The starting design was an antibody Fv modelled against a nucleotidyltransferase family protein from Ignavibacteria. Its heavy chain lay across a helix and the neighboring strands and loops of the target, while its light chain rested on a helical surface alongside. All structures and binding effects described here came from computation, and none was measured.

Target sequence: MDKTEIQYLLKKNMHKLESMFGVTNIGLFGSYARDENNEQSDIDIVVEVMGADLFLMASLKNYLENIFQKKVDIVRLRKNMNNLLKKRIEQNALYVR

Starting Fv: VH: QVQLVQSGAEVKKPGSSVKVSCKASGGSISDYAISWVRQAPGQGLEWMGWISLYYDRKNYAQKFQGRVIITADESSNTAYMELNSLKSEDTAVYYCAKINDGYDGDRVSDNNLAFDIWGQGTMVTVSS VL: DIVLTQTPLSLPVSLGDQASISCRSSQSLQDFLGNIYLHWYLQKPGQSPKLLIYKVSNRASGVPDRFSGSGSGTDFTLKISRVEAEDLGVYFCSQVSSSGSYTFGAGTKLELK

Residues are numbered sequentially along each chain, without an antibody numbering scheme; those of the Fv are called heavy or light, and all others belong to the target. Heavy Trp50, Tyr55 and Leu113 gathered around target Leu54, and light Tyr37 and Ser98 lay against Phe55. In CDR-H3, heavy Asp106 and Arg107 formed salt bridges with Arg78 and Asp44. Each mutant was compared with its parent, the best design up to that point.

The first mutant combined heavy S109T with light Y37W. The serine had grazed Lys61 and Asp73, while the tyrosine had packed on Phe55 and hydrogen-bonded to Asn62. The pair was evaluated for its effect on binding, and the prediction was neutral, so the parent stayed. The threonine made a backbone hydrogen bond to Lys61, and the tryptophan packed on Phe55 and Ala58 without the bond to Asn62. Gains and losses may have cancelled.

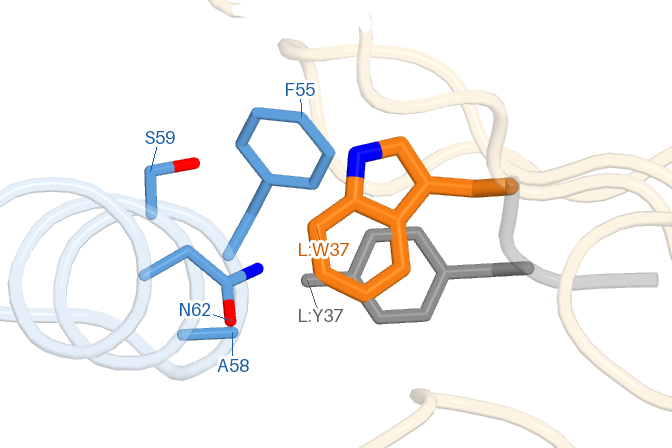
Light Y37W is shown near target Phe55, Ala58, Ser59 and Asn62, with the old side chain gray, the new one orange and target residues blue. Dashes in these pictures mark polar contacts in a single prediction; the text counts only contacts that most of the models share.

Light L33A shortened a CDR-L1 leucine that had leaned on Asn62 and Tyr63. In the model it appeared to boost binding, and this mutant became the parent. The alanine still touched Tyr63 and added a backbone hydrogen bond to Asn66. Heavy Trp50 and light Val96 gained contact with Phe55, although heavy Asp106 lost its hold on Arg78, Met81 and Asn82. The smaller side chain probably let the Fv settle differently against the helix.

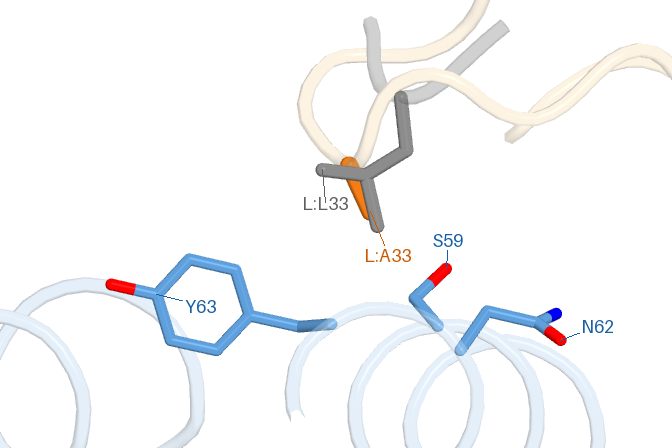
Light L33A is shown with target Ser59, Asn62 and Tyr63.

Heavy D106G removed that aspartate's side chain, which by then packed only on Leu85. Introducing it lowered the predicted affinity, and it was discarded. The glycine merely brushed Ile74, Val75, Arg76 and Leu85, and heavy Tyr54 lost a hydrogen bond to Arg78. Reduced packing and a more flexible loop could both have contributed.

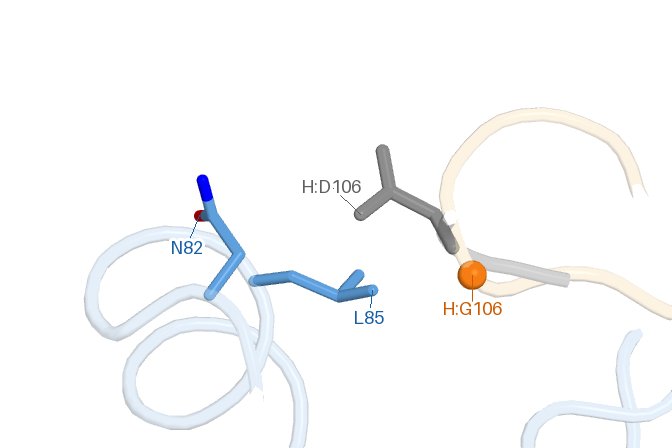
Heavy D106G is shown beside target Asn82 and Leu85.

Heavy D101F put an aromatic ring in place of a CDR-H3 aspartate that lay against Leu54. The computed verdict was strongly unfavorable. No reliable binding pose emerged, leaving no contacts to interpret. A hydrophobic partner for a leucine is chemically reasonable, but the ring may have been too large, or the carboxylate may have supported the loop.

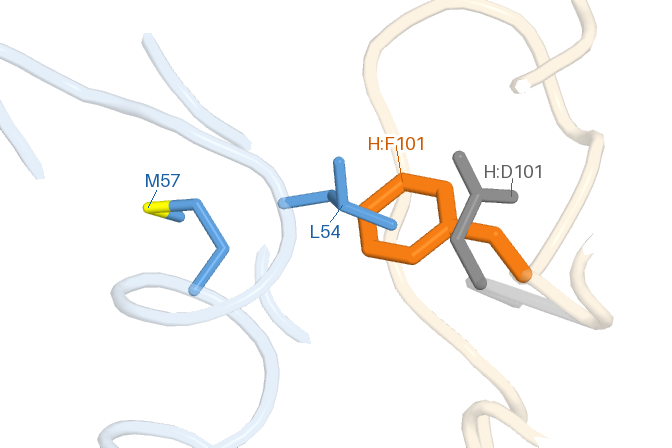
Heavy D101F is shown with target Leu54 and Met57.

Light F32I replaced a phenylalanine that touched Met20, Phe21 and Ser59. According to the calculation it improved binding, and it was carried forward. The isoleucine kept Met20 and Phe21 and gave up Ser59. A compact aliphatic group may have fitted this hydrophobic patch more comfortably, though the contacts alone did not explain the gain.

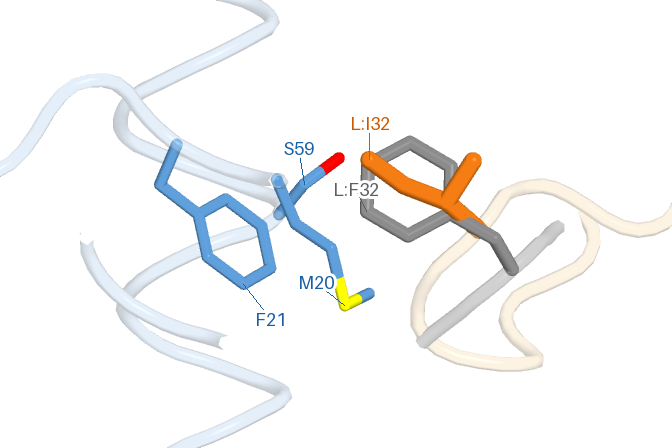
Light F32I is shown against target Met20, Phe21 and Ser59.

Heavy V108L lengthened a residue whose backbone was hydrogen-bonded to that of Ile74, in a target strand. The substitution reduced the modelled affinity, and the parent was retained. The leucine preserved the backbone bond and packed on Met57, Lys61 and Ile74, while heavy Asp106 recovered its earlier contacts. However, heavy Asp110 lost a salt bridge to Lys71 and light Tyr102 left Phe55, suggesting that the local gain came at a cost elsewhere.

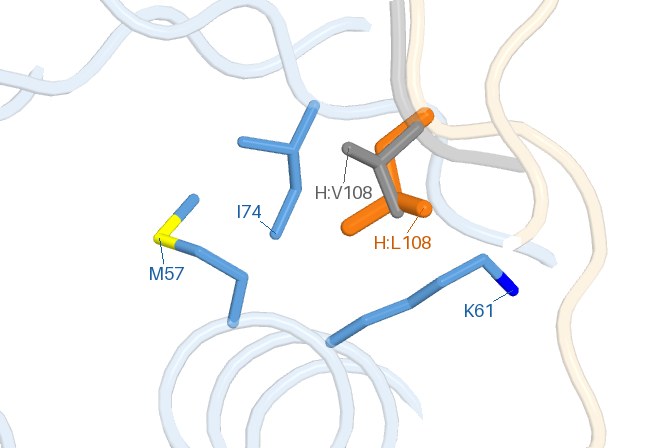
Heavy V108L is shown among target Met57, Lys61 and Ile74.

Light G100L added a branched side chain to a CDR-L3 glycine that had only skimmed Phe55. Its predicted effect on binding was severely unfavorable, and the complex could not be modelled with confidence. The space beside Phe55 was probably too tight for leucine.

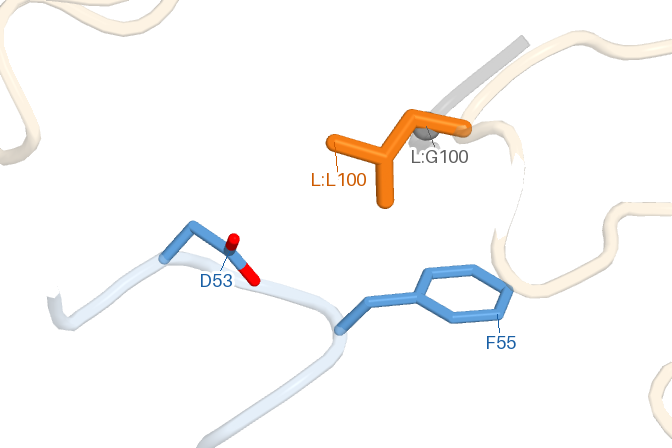
Light G100L is shown near target Asp53 and Phe55.

Light Y37L removed the phenol that hydrogen-bonded to Asn62. In the computation it appeared to be neutral, and it was not adopted. The leucine found no steady partner, while several heavy-chain contacts rearranged. Together with the earlier tryptophan mutant, this suggested that the hydrogen bond was dispensable.

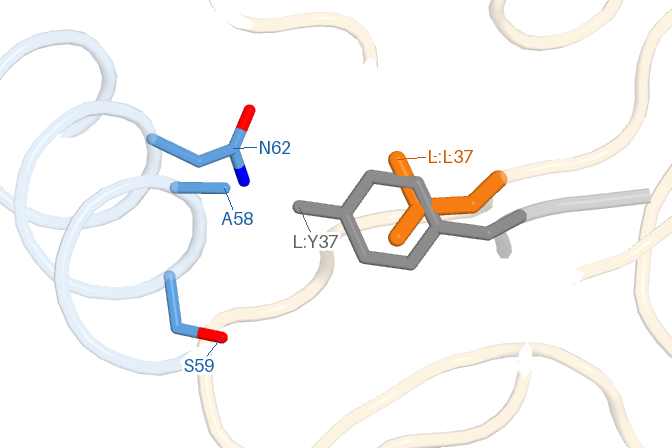
Light Y37L is shown with target Ala58, Ser59 and Asn62.

Heavy G105Y enlarged a CDR-H3 glycine at the fringe of Arg78. Introducing the tyrosine cut the expected affinity sharply. The new residue only grazed Asn82 and Leu85, and its neighbor heavy Asp106 regained the Arg78 salt bridge but left Leu85. The loop may have needed a backbone conformation that comes easily only to glycine, and the ring offered little in return.

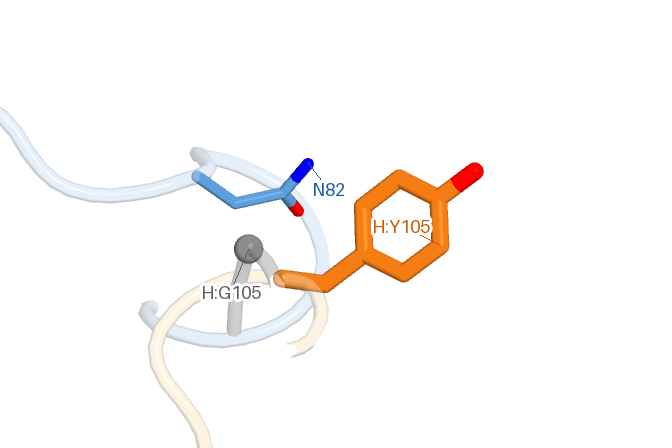
Heavy G105Y is shown beside target Asn82.

Heavy D101L tried an aliphatic replacement for the aspartate next to Leu54. The computed call was markedly unfavorable, again without a dependable pose. Because leucine fared like phenylalanine, aromatic bulk alone was an unlikely explanation. The small, charged side chain perhaps helped to organize CDR-H3.

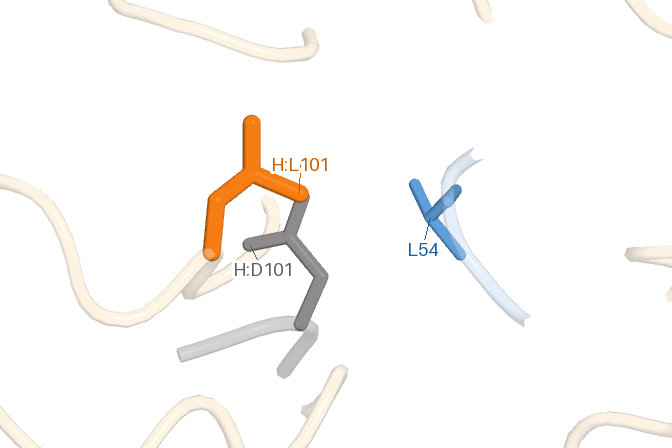
Heavy D101L is shown next to target Leu54.

The next mutant paired heavy V108L with light G100S, changing the valine bonded to the Ile74 backbone and the glycine beside Phe55. The combination appeared to strengthen binding in the model, and both substitutions entered the parent. The leucine again packed on Met57, Lys61 and Ile74, and the serine hydrogen-bonded to Asp53 and the Phe55 backbone. Since V108L alone had been unfavorable in the same parent, the serine made the difference, plausibly by fitting a small polar site. Whether it needed the leucine was not tested.

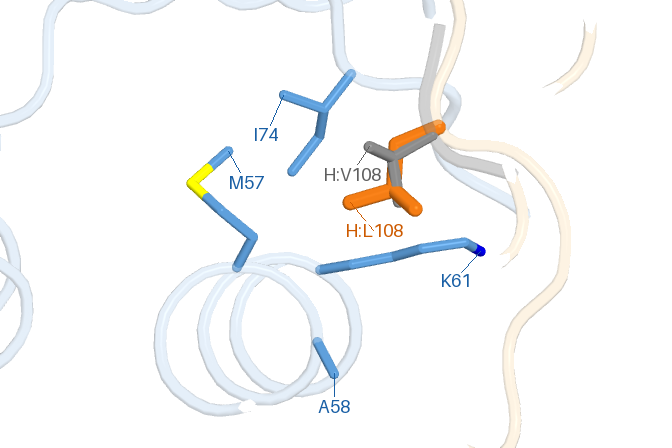
Heavy V108L is shown with target Met57, Ala58, Lys61 and Ile74.

Light S98A and S100A together removed two CDR-L3 hydroxyls, from a serine packed on Phe55 and from the newly hydrogen-bonded one. They lowered the computed affinity, and both serines were kept. Light Ala98 still packed on Phe55, but light Ala100 hardly reached it, and heavy Ala33 and Asp101 slipped off Leu54. The lost hydrogen bonds at light position 100 were the likelier cause, although the substitutions were not separated.

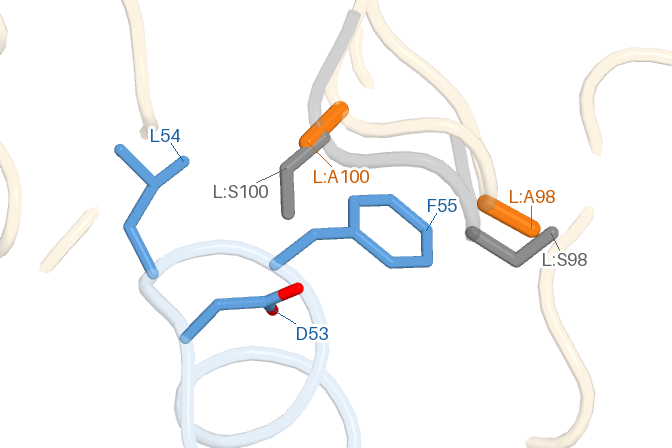
Light S98A and S100A are shown near target Asp53, Leu54 and Phe55.

Light N35V exchanged an asparagine resting on Asn62 for a nonpolar residue of similar size. The predicted effect on binding was favorable, and the mutant became the parent. The valine also packed on Asn62, while light Ile32 lost contact with Phe21, so the contacts gave no clear reason. An amide with no hydrogen bond to the target may have been costlier to bury than a valine.

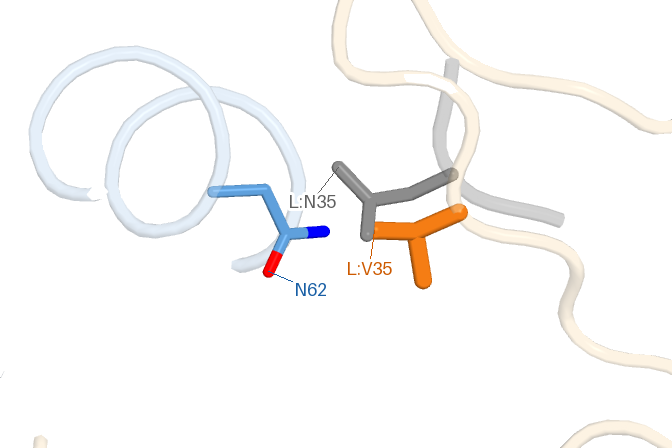
Light N35V is shown against target Asn62.

Heavy D110T removed the charge from an aspartate salt-bridged to Lys71. By the calculation it appeared to be neutral, and the aspartate stayed. The threonine made only glancing contact with Lys61 and Lys71, but heavy Ser109 gained a backbone hydrogen bond to Lys71, which may have compensated.

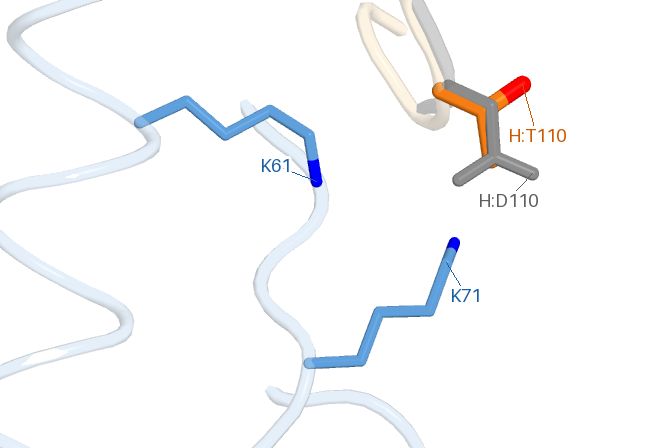
Heavy D110T is shown with target Lys61 and Lys71.

Heavy Y55H and L113I altered two neighbors of Leu54. The tyrosine had also covered Ala52, Asp53, Met57 and Arg76, and the leucine Phe55 and Ala58. Introducing the pair weakened predicted binding, and it was set aside. The histidine reached only Ala52 and Asp53, the isoleucine lost Ala58, and the heavy Asp110 salt bridge disappeared. Thinner packing around Leu54 was a plausible cause, though neither substitution could be singled out.

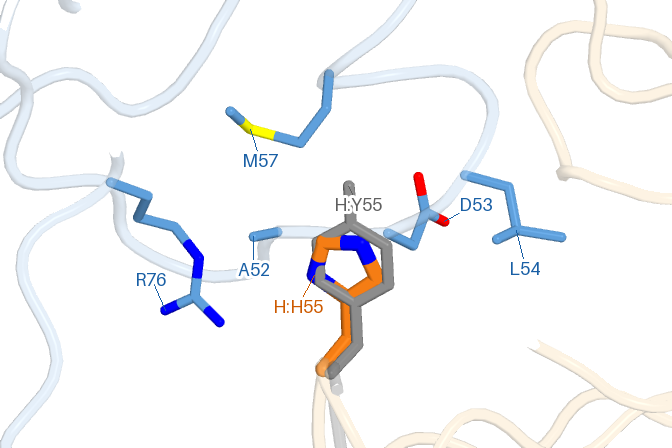
Heavy Y55H is shown with target Ala52, Asp53, Leu54, Met57 and Arg76.

Heavy N111V replaced an asparagine that had only light contact with Ala58 and Lys61. The computed call on binding was neutral, leaving the parent unchanged. The valine packed against both residues, but this extra contact apparently added little.

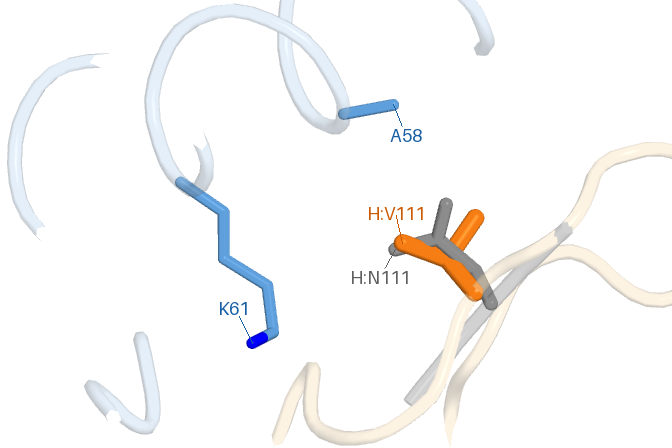
Heavy N111V is shown beside target Ala58 and Lys61.

The best design overall therefore carried heavy V108L and light F32I, L33A, N35V and G100S. It was predicted to bind far better than the starting Fv, with a confidently modelled interface.

Final Fv: VH: QVQLVQSGAEVKKPGSSVKVSCKASGGSISDYAISWVRQAPGQGLEWMGWISLYYDRKNYAQKFQGRVIITADESSNTAYMELNSLKSEDTAVYYCAKINDGYDGDRLSDNNLAFDIWGQGTMVTVSS VL: DIVLTQTPLSLPVSLGDQASISCRSSQSLQDIAGVIYLHWYLQKPGQSPKLLIYKVSNRASGVPDRFSGSGSGTDFTLKISRVEAEDLGVYFCSQVSSSSSYTFGAGTKLELK

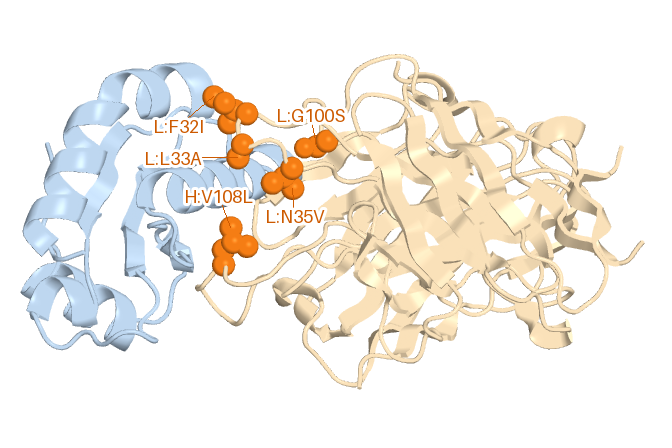
The final complex is shown with the target pale blue, the Fv pale orange and the side chains that differ from the start as orange spheres.

The predictions favored a binder that enclosed target Leu54 and Phe55, with aromatic residues at heavy 50 and 55 and leucine at heavy 113. Beside that core they favored a small hydrogen-bonding residue, serine, at light 100. Along the helical surface from Met20 to Asn62 and Tyr63, they preferred compact nonpolar side chains: isoleucine, alanine and valine at light 32, 33 and 35. On the strand side, heavy 108 paired its backbone with Ile74, and leucine there was favored only in company with light Ser100. Heavy Asp106 and Arg107 supplied charges complementary to Arg78 and to Asp44 and Asp73, although the arginine was never varied. Light 37 and heavy 110 and 111 tolerated the replacements tried. The predictions argued against stripping the side chain from heavy 106, and most strongly against hydrophobic replacements for heavy Asp101 and bulky residues at heavy 105 or light 100.